Substitutions in a nanobody modelled against a putative pterin-4-alpha-carbinolamine dehydratase

A largely helical protein surface that mixes hydrophobic side chains with amides and charged groups poses a problem of balance: a binder has to cover the nonpolar patches without depriving their polar neighbours of hydrogen bonds. The surface considered here belonged to a putative pterin-4-alpha-carbinolamine dehydratase from Thauera, and the binder was a 117-residue nanobody. Structures and changes in binding all came from computational prediction, and none was measured experimentally.

Target sequence: MDSEAVATPGTPVVALTEDEIRRELAGVPAWQREGDRLVREFAFANFDRTMAFVNAVAWVAHAEDHHPDLLVSYARCRVEYSTHDCNGLSQRDFNCARQLDQLYARRA

Starting nanobody: EVQLVESGGGLVQTGGSLRLSCTASGSPVSDLSMGWYRQVPGTQYELVAGITRRGRLKYEDSVKGRFTISRDNAKNTLYLQMNSLKPEDTGMYYCAGIQSATGTISWGQGTQVTVSS

Structure prediction before any mutation:
Amino acid sequence: MDSEAVATPGTPVVALTEDEIRRELAGVPAWQREGDRLVREFAFANFDRTMAFVNAVAWVAHAEDHHPDLLVSYARCRVEYSTHDCNGLSQRDFNCARQLDQLYARRA
Amino acid sequence: EVQLVESGGGLVQTGGSLRLSCTASGSPVSDLSMGWYRQVPGTQYELVAGITRRGRLKYEDSVKGRFTISRDNAKNTLYLQMNSLKPEDTGMYYCAGIQSATGTISWGQGTQVTVSS
Repeated sequence: MDSEAVATPGTPVVALTEDEIRRELAGVPAWQREGDRLVREFAFANFDRTMAFVNAVAWVAHAEDHHPDLLVSYARCRVEYSTHDCNGLSQRDFNCARQLDQLYARRA
Repeated sequence: EVQLVESGGGLVQTGGSLRLSCTASGSPVSDLSMGWYRQVPGTQYELVAGITRRGRLKYEDSVKGRFTISRDNAKNTLYLQMNSLKPEDTGMYYCAGIQSATGTISWGQGTQVTVSS
């Protein structure tokens, strides 16, 4: 039932090097790097569609145990990933970005 | 390669029930975070229910108390029990599985659910 209540040792998280970030960014061309953050803004026709995406993003965050910052407006959702454990970007940021891209690709 | 095959959709009257099944191959379902999405053509996919690798559940507010997601690891199958169905539950239902290591989402072909008045 509640496996998340178990105290879990932290998974070692290694910050990606600048070269690794450059290579990973090539795989997510709609995303931009802003300092230690990986950022994309998603657009929608209305608030109902925006919130459907936001709820799917929340699901990904729970599934991956990796939560982005979200800025939600009527027809846009800005998503910002970072990995606070390493004060930078990790493979998790890019894996989650790819998942969000796949969700968005099926949006309509 | 993960493959997902849905079944169990159909036509049902308001107030009725259906049970959707999603059989996985290429990975144990216990290694996947899985969910059910639904779509009325021309609209966005809506996450209906999800279950993480560790068993954490999530439901869309409009289905809470009516739908139950579960999985049977021995049968490598994800289920969605849908009770008290309403016309607004009509749509194509897709099973999805997240492979954390690759960031890949696998999708089934979908199964149609139609709820009549």

Residues were numbered sequentially along each chain, not by an antibody scheme. In the starting model, the nanobody's CDR1 and CDR2 lay against the target helix bearing W59, H62 and A63, while CDR3 and part of the framework met the helix running from N95 to R106. Each substitution was made in the nanobody, on the best design so far, and compared with that design.

(1) R54K, in CDR2, was predicted to be tolerated, with no appreciable change in binding. Neither arginine nor lysine made a stable contact with the target, so the exchange of one positive side chain for another was not retained.

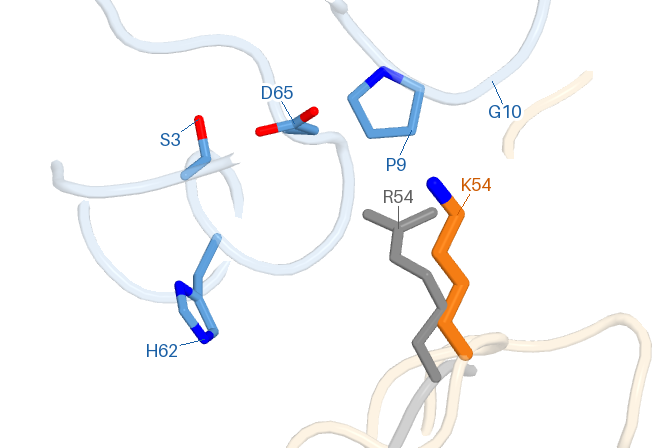
R54K near target H62 and D65, with the old side chain in gray, the new one in orange and target residues in blue. Here and below, any dashes link polar atoms that lie close in one sampled model; the text goes by what most predictions agree on, which may be fewer bonds.

(2) S33R, in CDR1, was predicted to be severely damaging. Arginine preserved the serine's packing against target A63 and added a salt bridge to target E64, but nanobody S100 lost its hydrogen bond to that glutamate. The long side chain may have fitted poorly so close to the helix, despite its complementary charge.

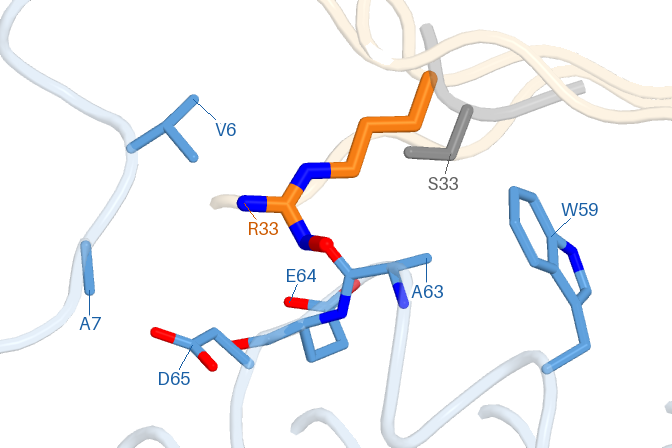
S33R with target W59, A63, E64 and D65.

(3) With K58Q, in CDR2, predicted binding was stronger. Glutamine lay against target W59, as lysine had, and its amide also hydrogen-bonded to the backbone of target N55. Nanobody M34 gained a backbone hydrogen bond to W59, and framework Y37 came to rest on target A56 and W59, although a backbone bond from nanobody T102 to target R98 disappeared. The neutral amide seemed to seat the nanobody more closely around the tryptophan, and K58Q was carried forward.

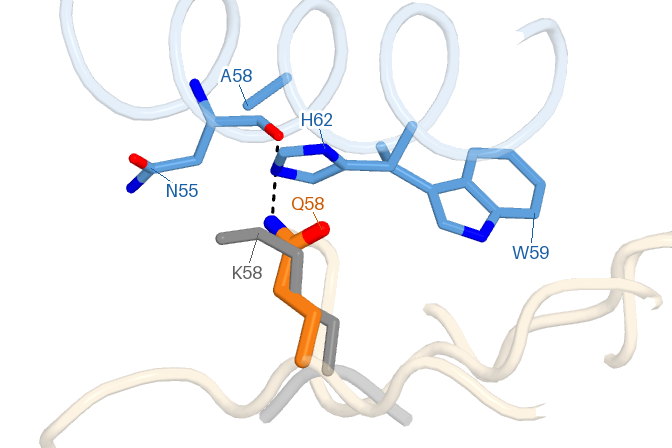
K58Q with target N55, A58, W59 and H62.

(4) G50V, also in CDR2, gave a much poorer predicted binder. Glycine had only grazed target W59, whereas valine packed against it, as did nanobody A96. However, hydrogen bonds from nanobody M34 to W59 and from nanobody Q44 to target R49 were lost, along with the packing of nanobody T52 on target H62. The branched side chain probably took up room that the indole ring needed.

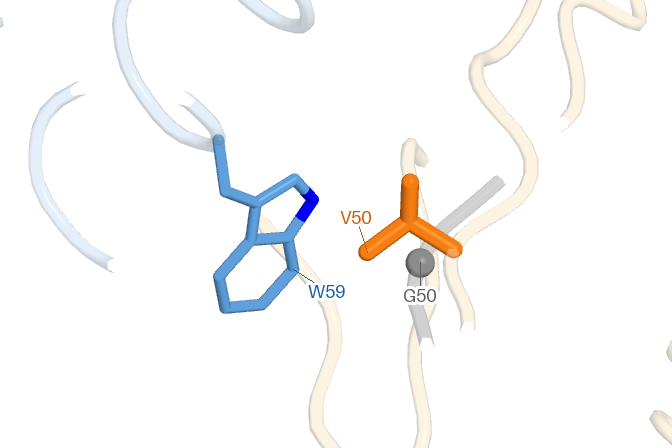
G50V beside target W59.

(5) S100G, in CDR3, came out ahead in the prediction. Serine had hydrogen-bonded to target E64 and, through its backbone, to target N95; glycine kept only a marginal contact with E64. Nanobody A96 and I105 now packed on target W59, and nanobody I98 took over from T52 against target A63. Glycine's flexibility may have let the loop exchange polar contacts for better hydrophobic packing. The best design so far became K58Q/S100G.

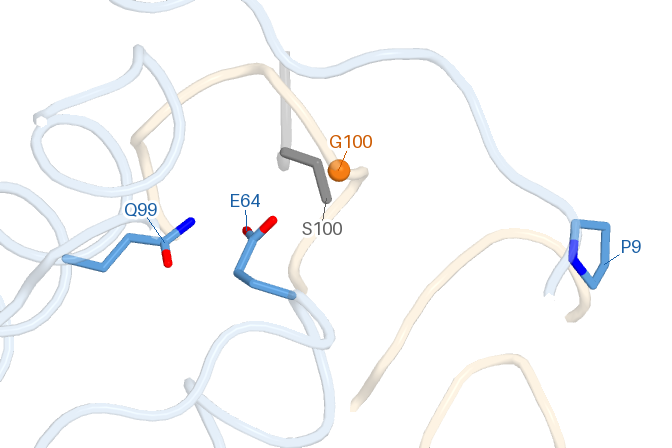
S100G with target P9, E64 and Q99.

(6) A96W, at the base of CDR3, was predicted to bind far worse. Both residues contacted target W59, but with tryptophan, nanobody M34 lost its bond to W59, and nanobody S33 and Y37 left target A63 and A56, respectively. A second indole apparently held the surfaces apart.

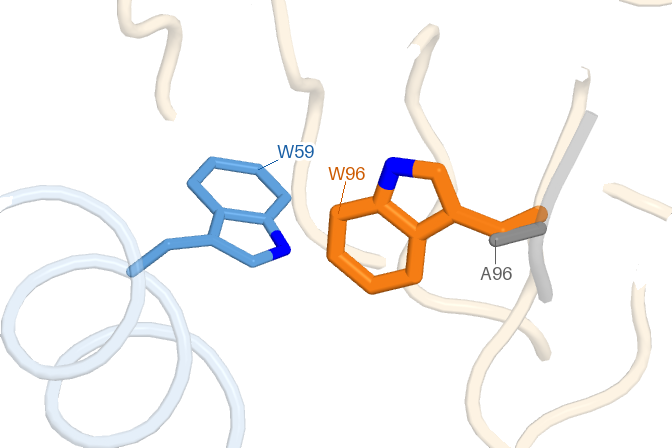
A96W beside target W59.

(7) T104N, in CDR3, was predicted to be advantageous. Threonine had made only glancing contact with target Q99 and Q102, whereas the asparagine mutant formed a backbone hydrogen bond to Q99. Because the bond used the main chain, removing the β-branched threonine may have helped by relaxing the loop's conformation. The substitution was kept, giving K58Q/S100G/T104N.

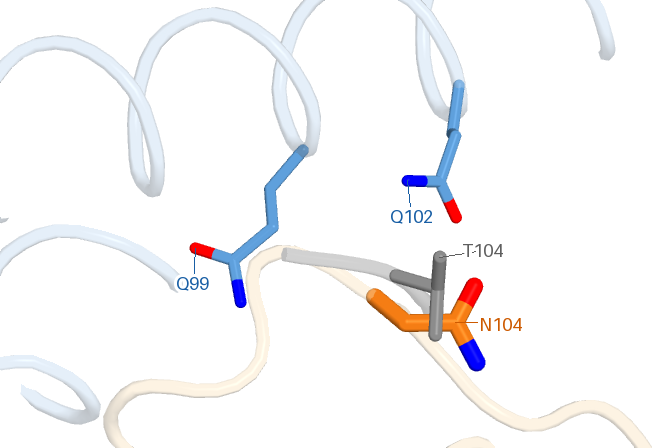
T104N with target Q99 and Q102.

(8) R54T left predicted binding essentially unchanged and was not adopted. Like arginine, the short, neutral threonine had no persistent partner on the target, suggesting that the charge at this CDR2 position contributed little.

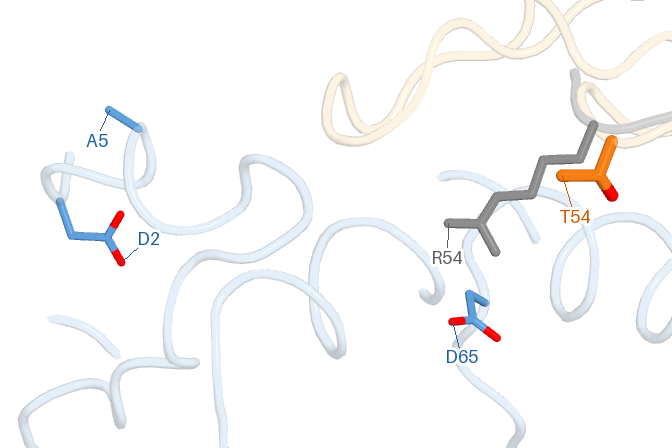
R54T with target D2, A5 and D65.

(9) R54Y came out level with the best design so far in the prediction. The aromatic ring likewise found no lasting contact, consistent with a position outside the interface, and arginine remained.

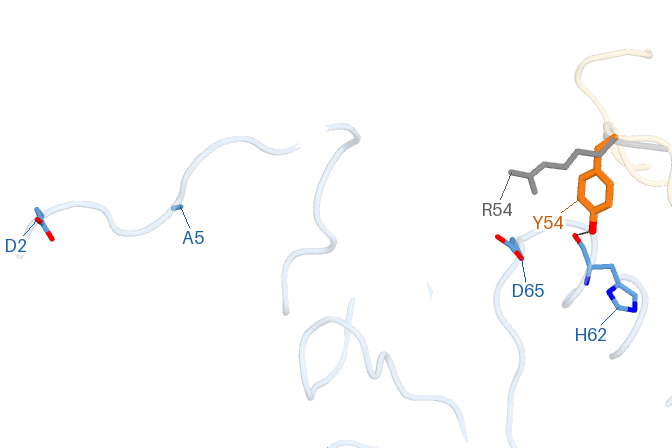
R54Y with target D2, A5, H62 and D65.

(10) For I105W, in CDR3, predicted binding was much weaker. Isoleucine had packed on target W59, Q99 and L103 and made a backbone hydrogen bond to Q102. Tryptophan touched all of these plus target V60, and bonded to the backbone of Q99 instead. Yet nanobody Y37 left target A56 and W59, and nanobody M34 lost its bond to W59, suggesting that the larger ring gained its contacts by displacing others.

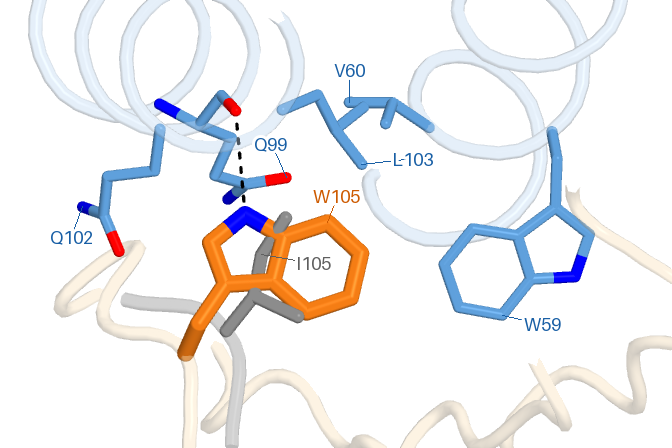
I105W with target W59, V60, Q99, Q102 and L103.

(11) Q58N was a poorer predicted binder. Shorter by one methylene, asparagine only brushed target N55 and reproduced neither glutamine's hydrogen bond to that residue nor its packing on target W59. Nanobody A96 also lost contact with W59. The amide therefore appeared useful only with sufficient reach.

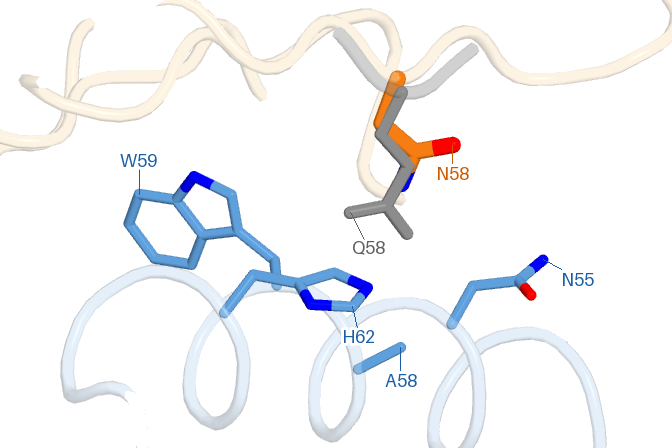
Q58N with target N55, A58, W59 and H62.

(12) N104R came out behind in the prediction. The backbone bond to target Q99 gave way to faint contacts with Q99 and Q102, and nanobody A101 lost its backbone bond to target E64. Nanobody I98 gained packing on Q99, which apparently did not compensate for the disturbed CDR3 hydrogen bonds.

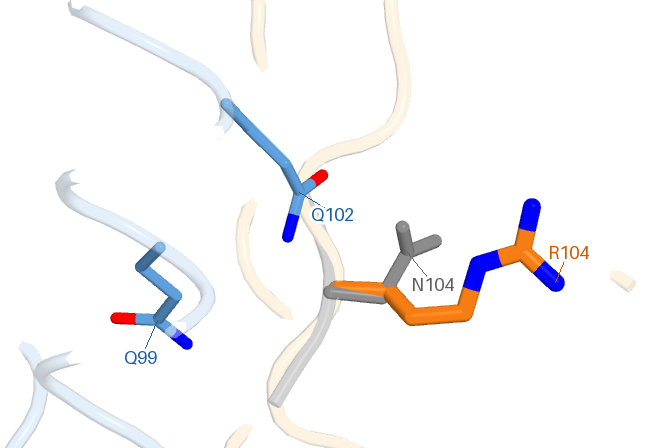
N104R with target Q99 and Q102.

(13) A96F was predicted to be highly damaging. Phenylalanine contacted target W59, as alanine had, but nanobody M34 and Y37 lost their hold on it, and nanobody I98 shifted from target V60 to Q99. New packing by nanobody S33 on W59 and T52 on target A63 did not make up the deficit. As with tryptophan, the likely cause was excess bulk.

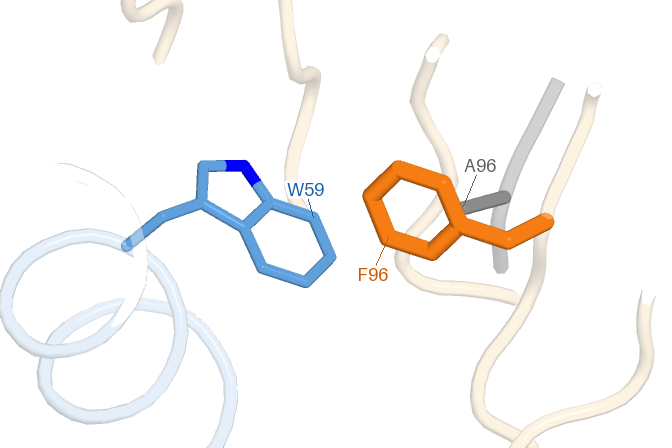
A96F beside target W59.

(14) I105N was predicted to bind much worse. Asparagine hydrogen-bonded to target Q99 and Q102 but gave up isoleucine's packing on target W59 and L103. Nanobody M34 and A96 also disengaged from W59, and Y37 from target A56, although nanobody Y45 and G103 gained contacts with target R107 and Q99, respectively. Together with I105W, this suggested a need for a hydrophobic side chain of moderate size.

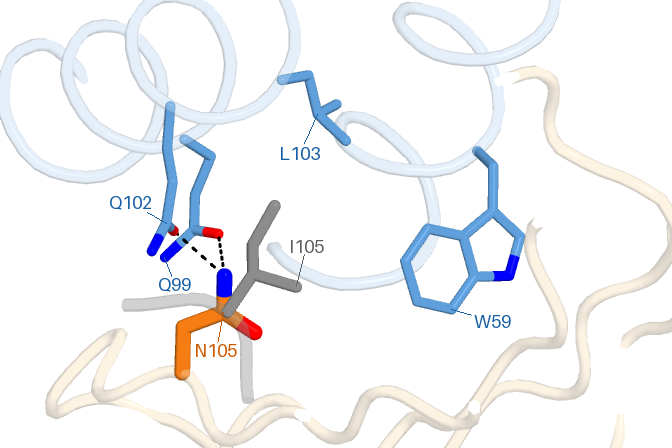
I105N with target W59, Q99, Q102 and L103.

(15) I98E, in CDR3, fell far behind in the prediction. Isoleucine had covered the nonpolar patch formed by target W59, V60 and A63, whereas the mutant could not be placed reliably on the target, leaving its contacts unknown. Burying a carboxylate on that patch, close to target E64, would be expected to be costly.

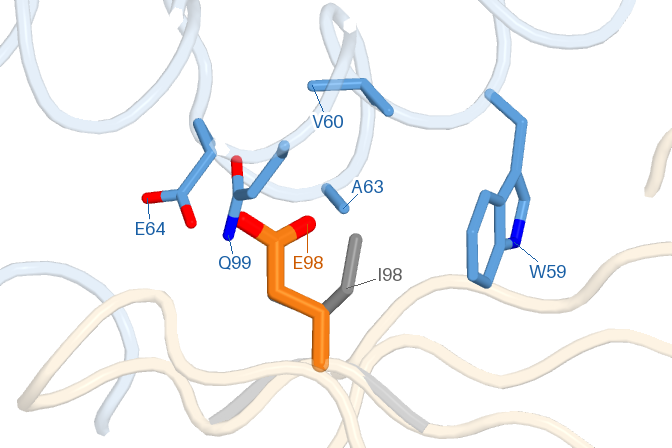
I98E, superposed on the earlier design's pose, with target W59, V60, A63, E64 and Q99.

(16) N104Y was predicted to be tolerated, with no clear gain, so asparagine was retained. Tyrosine preserved the backbone hydrogen bond to target Q99. Predicted binding at this position thus tracked that bond, present with asparagine and tyrosine but absent with threonine and arginine; the contacts did not reveal why tyrosine supported it and arginine did not.

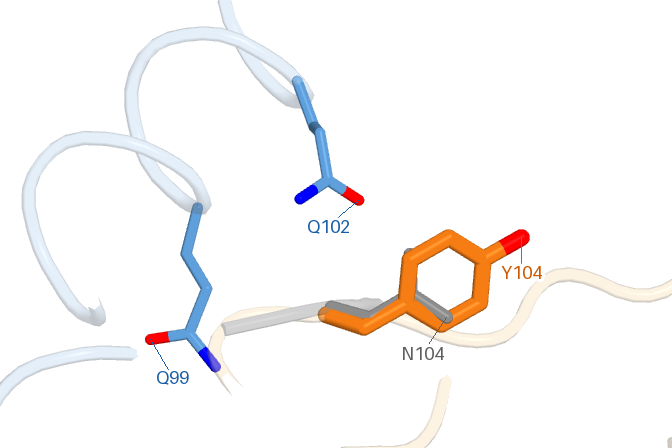
N104Y with target Q99 and Q102.

(17) A96S weakened predicted binding, though less than the aromatic substitutions had. Serine did not maintain alanine's contact with target W59, nanobody M34 and Y37 also lost theirs, and Y37 left target A56. Nanobody G42 gained a backbone bond to target R49. Position 96 seemed to need a side chain that was nonpolar as well as small.

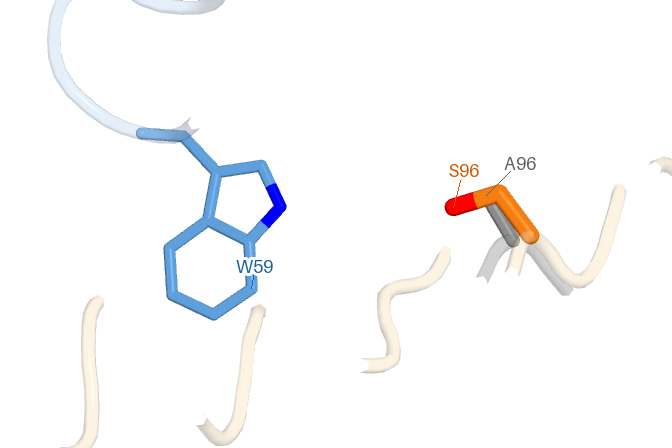
A96S beside target W59.

(18) S33M was a far poorer predicted binder. Methionine extended the serine's contact with target A63 to W59 and H62, and nanobody Q58 and I98 gained contacts with target N55 and Q99, respectively. However, nanobody T52 left H62, and the backbone bonds from nanobody A101 to target E64 and from N104 to Q99 were lost. Since arginine had also been damaging here, size seemed a likelier cause than charge.

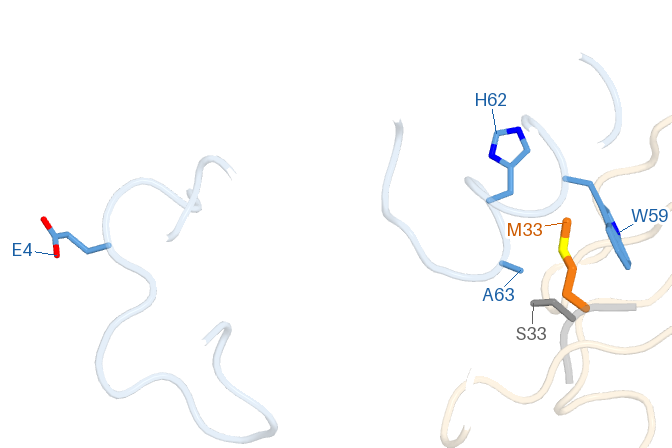
S33M with target E4, W59, H62 and A63.

The best design overall was K58Q/S100G/T104N, which was predicted to bind far better than the starting nanobody and had a confidently modelled interface.

Final nanobody: EVQLVESGGGLVQTGGSLRLSCTASGSPVSDLSMGWYRQVPGTQYELVAGITRRGRLQYEDSVKGRFTISRDNAKNTLYLQMNSLKPEDTGMYYCAGIQGATGNISWGQGTQVTVSS

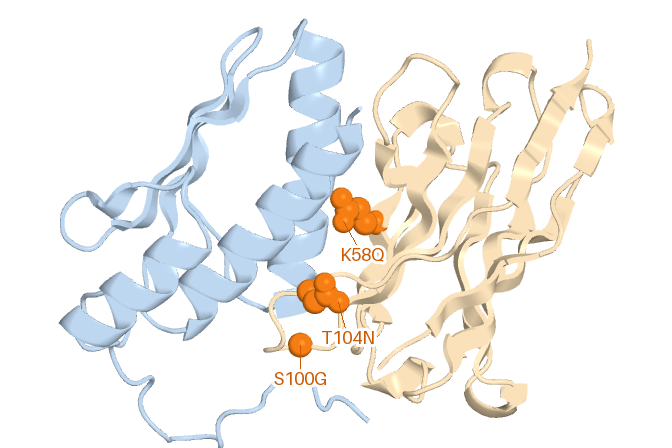
The final complex, with the target in pale blue, the nanobody in pale orange and the side chains changed from the start as orange spheres.

Taken together, the predictions favored a close fit around target W59 and the nonpolar residues A56, V60, A63 and L103. On the nanobody, this meant aliphatic side chains at I98 and I105, a small nonpolar one at A96, and little or no bulk at S33 and G50. Around that core, they favored glutamine at 58, long enough to reach the backbone of target N55, glycine at 100, and asparagine or tyrosine at 104, with the CDR3 main chain bonding to target E64, Q99 and Q102. Nanobody M34, Y37, Q44, Y45, L47, T52, R56 and W107 also contributed contacts but were not varied, while position 54 was indifferent to the residues tried.

The predictions disfavored larger side chains crowding target W59 or A63, polar or charged replacements at nanobody positions 96, 98 and 105, a shorter amide at 58, and arginine at 104. A new salt bridge, hydrogen bond or aromatic contact was generally not enough when it cost the surrounding fit, particularly that of nanobody M34 and Y37 against target W59.